# Nanobody edits against 5-hydroxyisourate hydrolase

Target, 5-hydroxyisourate hydrolase: MNTLSSHVLDTTAGAPASGIAITLTSPNGKRYEGETDEDGRCKTWGVERLAAGTYSLRFHCEEYLLFHHGKSFYPFVDIHFILEEDGGHYHVPLLISPFGFSSYRGS

Starting nanobody, numbered sequentially along the chain: DVQLVESGGGLVQPGGSLRLSCAASESISSFNRIAWYRQGPGEQRELVAVIFKSGKTNYADSVKGRFTISRDNAKNMVYLLMSNLRPEDTAVYYCNRNILGPWGQGTQVTVSS

All structures and binding effects described here were computed, not measured.

## CDR1, CDR2 and the target's glutamates

The first mutant, S54D/Y59M, gave a predicted loss against the starting design. In the binder's CDR2, Ser54 had hydrogen-bonded to target Glu38, whereas Asp54 made no lasting contact, plausibly because like charges repel. Met59, like Tyr59, only grazed target Phe67. New contacts from binder Lys53 to target Glu38 and binder Arg97 to target Glu35 did not compensate.

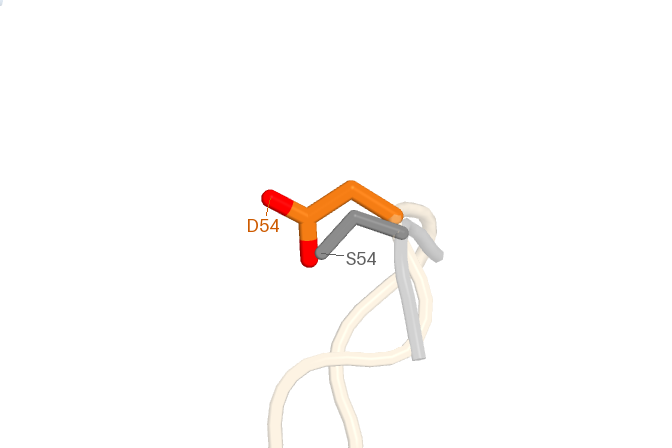
S54D, with the old binder overlaid on the new pose and the old side chain gray, the new one orange and target residues blue, though none is near enough to appear here. The close-ups each come from a single predicted structure, whose polar contacts are dashed; the text goes by what most predictions agree on, which may be fewer bonds.

N32I, also made on the starting design, was computed to be strongly unfavorable. Asn32 in CDR1 had lain against target Glu35 and Asp37, hydrogen-bonding to Glu35 and the Thr36 backbone. Isoleucine's side chain cannot form those bonds, which may be why the model found no reliable pose in this background.

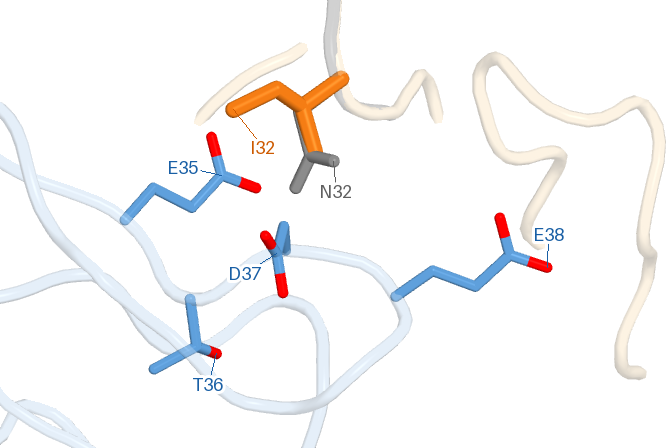
N32I overlaid on the earlier pose, beside target Glu35, Thr36, Asp37 and Glu38.

With R33K, predicted binding was stronger. Both side chains at this CDR1 position rested against target Gly19 and Glu35, but the salt bridge moved from Glu63 to Glu35. Binder Ser54 also gained a backbone hydrogen bond to target Glu38. The shorter lysine seemed to keep a useful positive charge while letting the loops settle better. This became the best design so far.

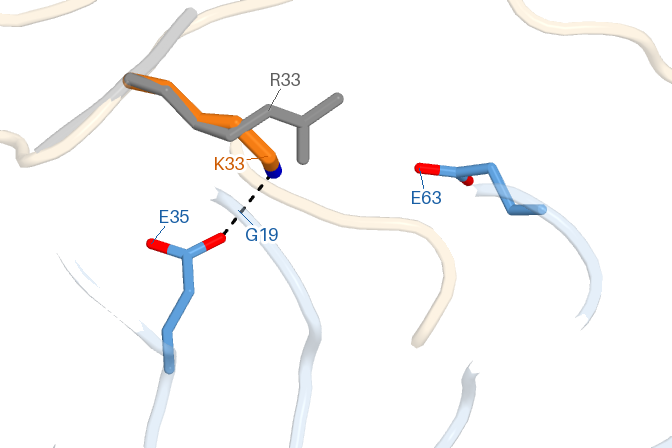
R33K with target Gly19, Glu35 and Glu63.

## Across the three CDRs

S54D/L100W, built on the Lys33 design, brought a large predicted loss. It replaced both the serine bonded to target Glu38 and the CDR3 leucine lying over target Ala21, Glu33 and His60. No dependable pose emerged. Charge repulsion or tryptophan's bulk could have been responsible.

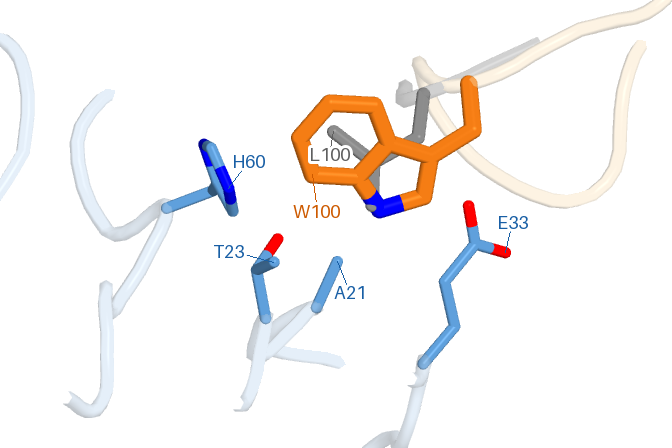
L100W with target Ala21, Thr23, Glu33 and His60.

The model rated S54Y/N98H much less likely to bind. Larger rings replaced binder Ser54, next to target Glu38, and Asn98 in CDR3, which had touched target Ala21. The complex could not be placed with confidence. Crowding was possible at either site, and the pair did not separate them.

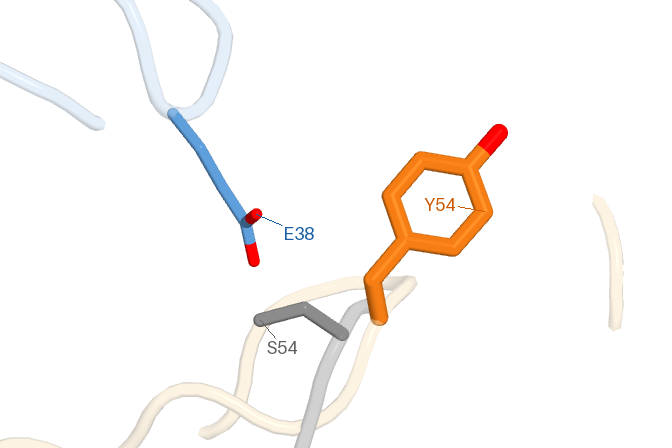
S54Y with target Glu38.

N32L was predicted to destabilize the complex severely. Leucine is about the size of asparagine but cannot supply its side-chain hydrogen bonds to target Glu35 and the Thr36 backbone. As with isoleucine, no convincing pose remained.

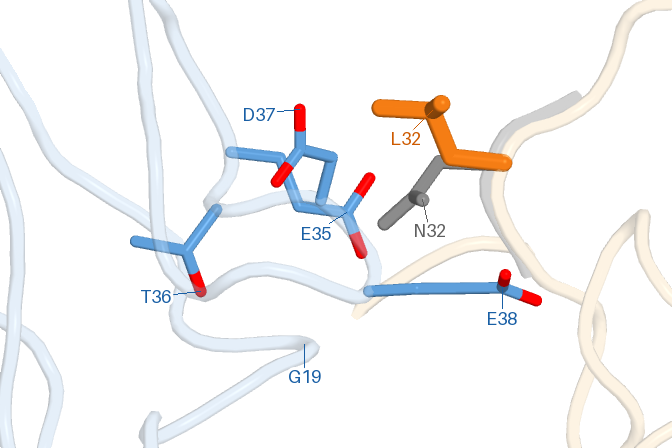
N32L with target Gly19, Glu35, Thr36, Asp37 and Glu38.

For N32Y, predicted binding was far weaker, again without a trustworthy pose. Tyrosine can donate a hydrogen bond, but its hydroxyl sits at the end of a large ring, probably too far out to reproduce Asn32's bonds to target Glu35 and Thr36.

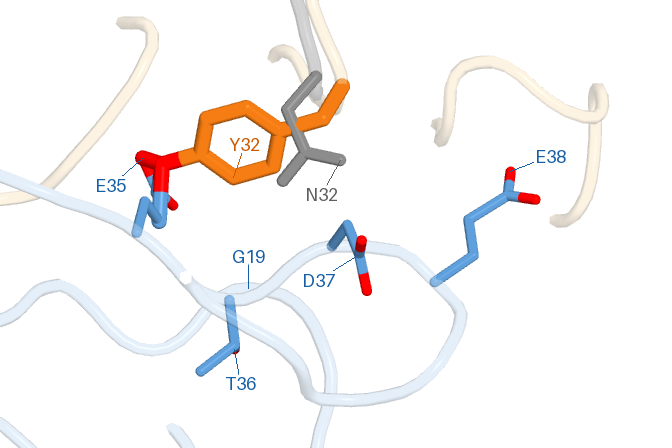
N32Y with target Gly19, Glu35, Thr36, Asp37 and Glu38.

S54G was computed to be highly unfavorable and left the pose uncertain. Glycine removed the hydroxyl that bonded to target Glu38 and may have loosened CDR2. This single edit showed that Ser54 mattered even when no charge or bulk was introduced.

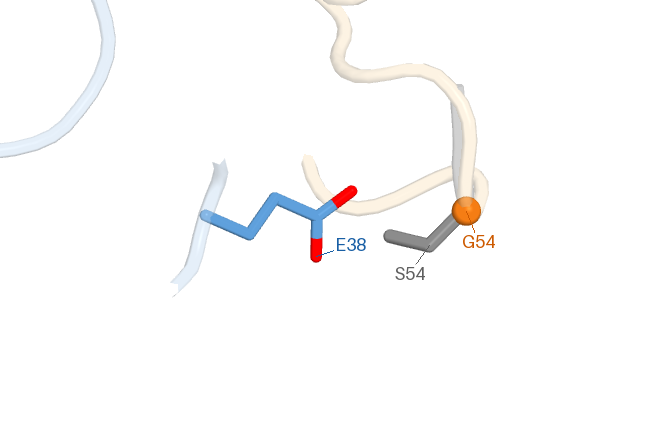
S54G overlaid on the earlier pose, beside target Glu38.

F52V/K56R produced a large predicted loss. In CDR2, Phe52 had covered target Ser18 and Glu38, while Lys56 only brushed Glu38. The mutant had no reliable pose. Losing the ring's broad surface was a reasonable suspect, although neither edit was tested alone.

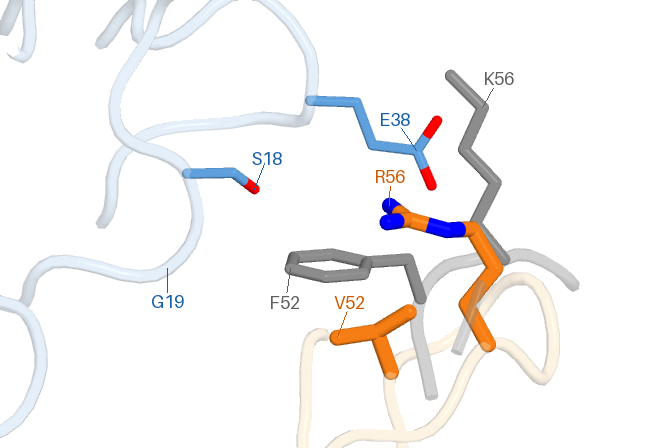
F52V/K56R with target Ser18, Gly19 and Glu38.

## The Phe67 helix and the Ala21 strand

N58A made binding much less likely, by the model. At this CDR2 position, alanine still touched target Phe67 as asparagine had. Elsewhere, binder Lys33 lost its packing on target Glu35, and Phe52 its packing on Glu38. The smaller side chain may have let the binder shift, though the local contacts did not explain so large an effect.

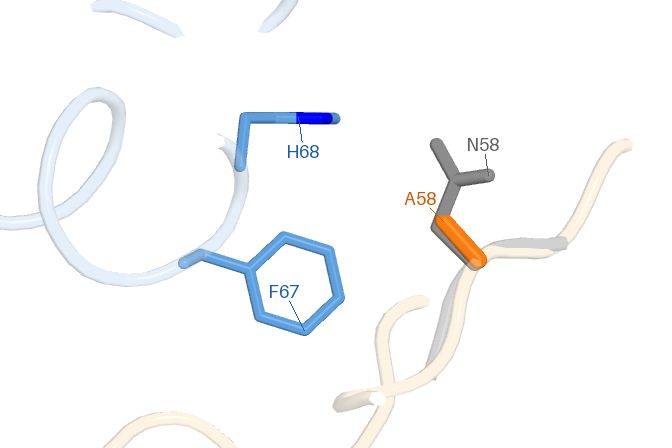
N58A with target Phe67 and His68.

With L100S, predicted binding fell sharply. Binder Leu100 had covered target Ala21, Glu33 and His60, and a small polar serine could offer little of that surface. No credible pose was found, suggesting that this spot needed nonpolar bulk.

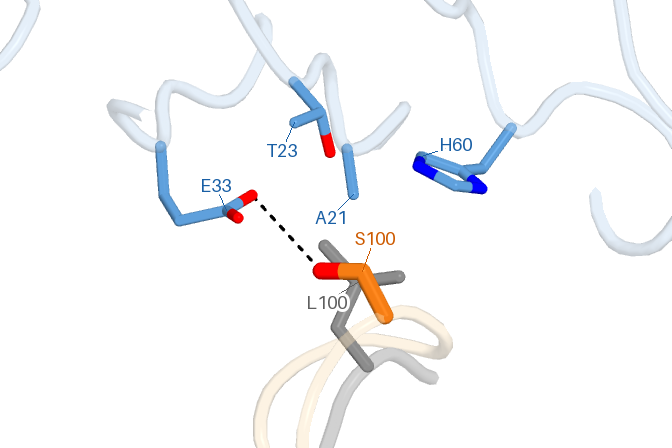
L100S with target Ala21, Thr23, Glu33 and His60.

N58E was computed to be favorable. Glu58 kept the contact with target Phe67 and added a hydrogen bond to neighboring His68, presumably through its longer reach. Although the target surface was acidic overall, a carboxylate suited this helix. The design with Lys33 and Glu58 became the best design so far.

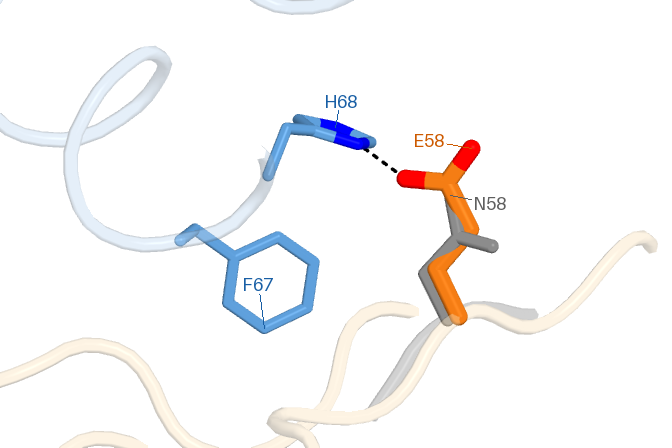
N58E with target Phe67 and His68.

## The loops around Glu35 and Glu38

N32I/K56R gave a predicted gain. Binder Ile32 traded asparagine's hydrogen bonds for packing against target Glu35, Thr36 and Asp37. Arg56 formed a salt bridge to target Glu38, which lysine had hardly reached, and binder Lys33 gained a hydrogen bond to the target's Gly19 backbone.

Both edits had appeared in losing mutants, so context evidently mattered. Perhaps Lys33, Glu58 and Arg56 together anchored the binder well enough to make Asn32's bonds dispensable. Neither edit could be credited alone, and both were carried forward.

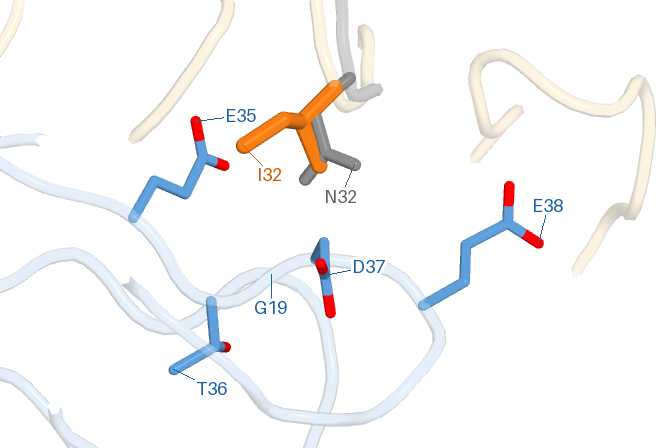
N32I with target Gly19, Glu35, Thr36, Asp37 and Glu38.

I32H/E58W was computed to be very unfavorable against that new best. The binder adopted a different pose. His32 left the target's Glu35–Asp37 stretch to pack and hydrogen-bond with His60, while Trp58 met target Leu66 instead of Phe67 and His68. These contacts apparently made a poor substitute for the original arrangement.

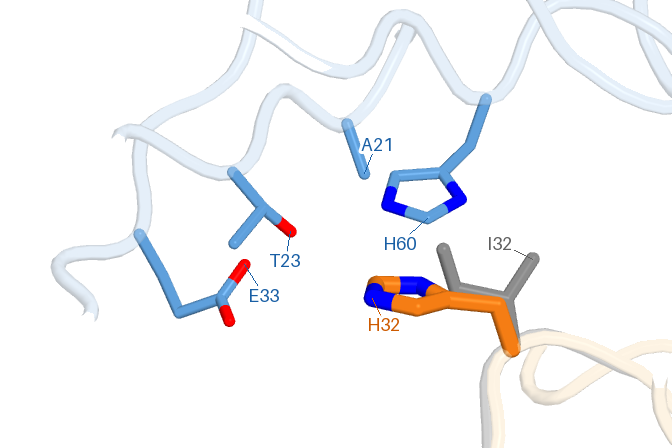
I32H, with the old binder overlaid on the new pose, near target Ala21, Thr23, Glu33 and His60.

For K33R/F52W, predicted binding was weaker. Arg33 formed salt bridges to target Glu35 and Glu63 but lost the bond to the Gly19 backbone, and Trp52 extended the ring's contact to Gly19. Meanwhile, binder Ile32 came off target Thr36, Val50 came off Phe67, and Ser54 lost its backbone bond to Glu38. The larger side chains may have gained local contacts at the expense of the overall fit.

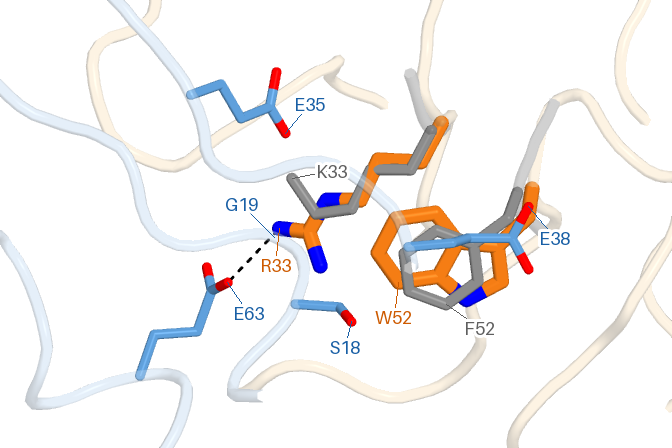
K33R/F52W with target Ser18, Gly19, Glu35, Glu38 and Glu63.

## The base of CDR3

G101A, made on the design carrying Ile32 and Arg56, was predicted to stabilize the complex and was kept. Neither glycine nor alanine made steady contact with the target. However, binder Arg97 gained a salt bridge to target Glu33, and Asn98 a hydrogen bond to Glu35. Alanine restricts the backbone more than glycine does, so it may have held CDR3 in a shape that presented those neighbors better.

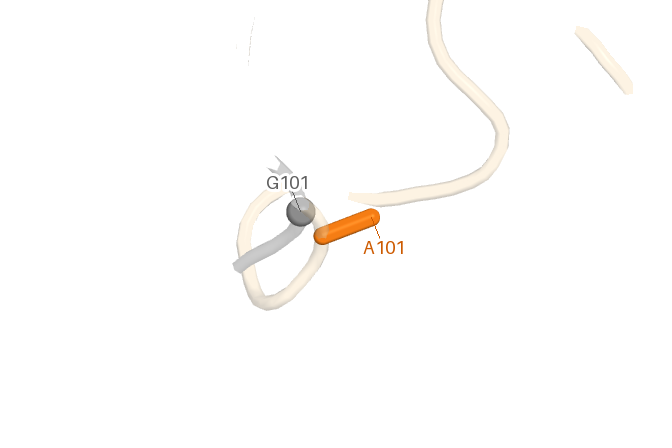
G101A, with no target residue near enough to be drawn.

## What the predictions favor for this target

The best design overall carried N32I/R33K/K56R/N58E/G101A. Its predicted binding was far stronger than that of the starting design, and its interface was modelled with confidence.

Final nanobody: DVQLVESGGGLVQPGGSLRLSCAASESISSFIKIAWYRQGPGEQRELVAVIFKSGRTEYADSVKGRFTISRDNAKNMVYLLMSNLRPEDTAVYYCNRNILAPWGQGTQVTVSS

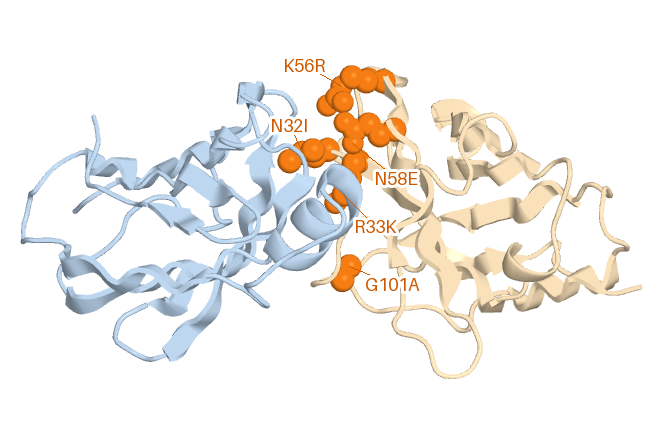
The final complex, with the target pale blue, the binder pale orange and the side chains that differ from the start as orange spheres.

The predictions favored positive charges and hydrogen-bond donors facing the target's glutamates: binder Lys33 at Glu35, Ser54 and Arg56 at Glu38, Arg97 at Glu33, and Asn98 at both Glu33 and Glu35. On the target's helix, binder Tyr37 bonded to Glu63, while Leu47, Val50 and Ala60 packed around Phe67. Binder position 58 did best with a glutamate that reached target His68.

Nonpolar side chains completed the fit: binder Phe52 over target Ser18 and Glu38, Ile99 against His60, and Leu100 over Ala21, Glu33 and His60. Alanine was preferred to glycine at binder position 101, and isoleucine at 32 succeeded only alongside Lys33, Arg56 and Glu58.

The model argued against replacing binder Ser54, shrinking position 58 or 100, and putting leucine or tyrosine at 32 in the background tested. Every mutant that introduced an aromatic ring or enlarged one also lost, although most carried a second edit, so that warning is less certain.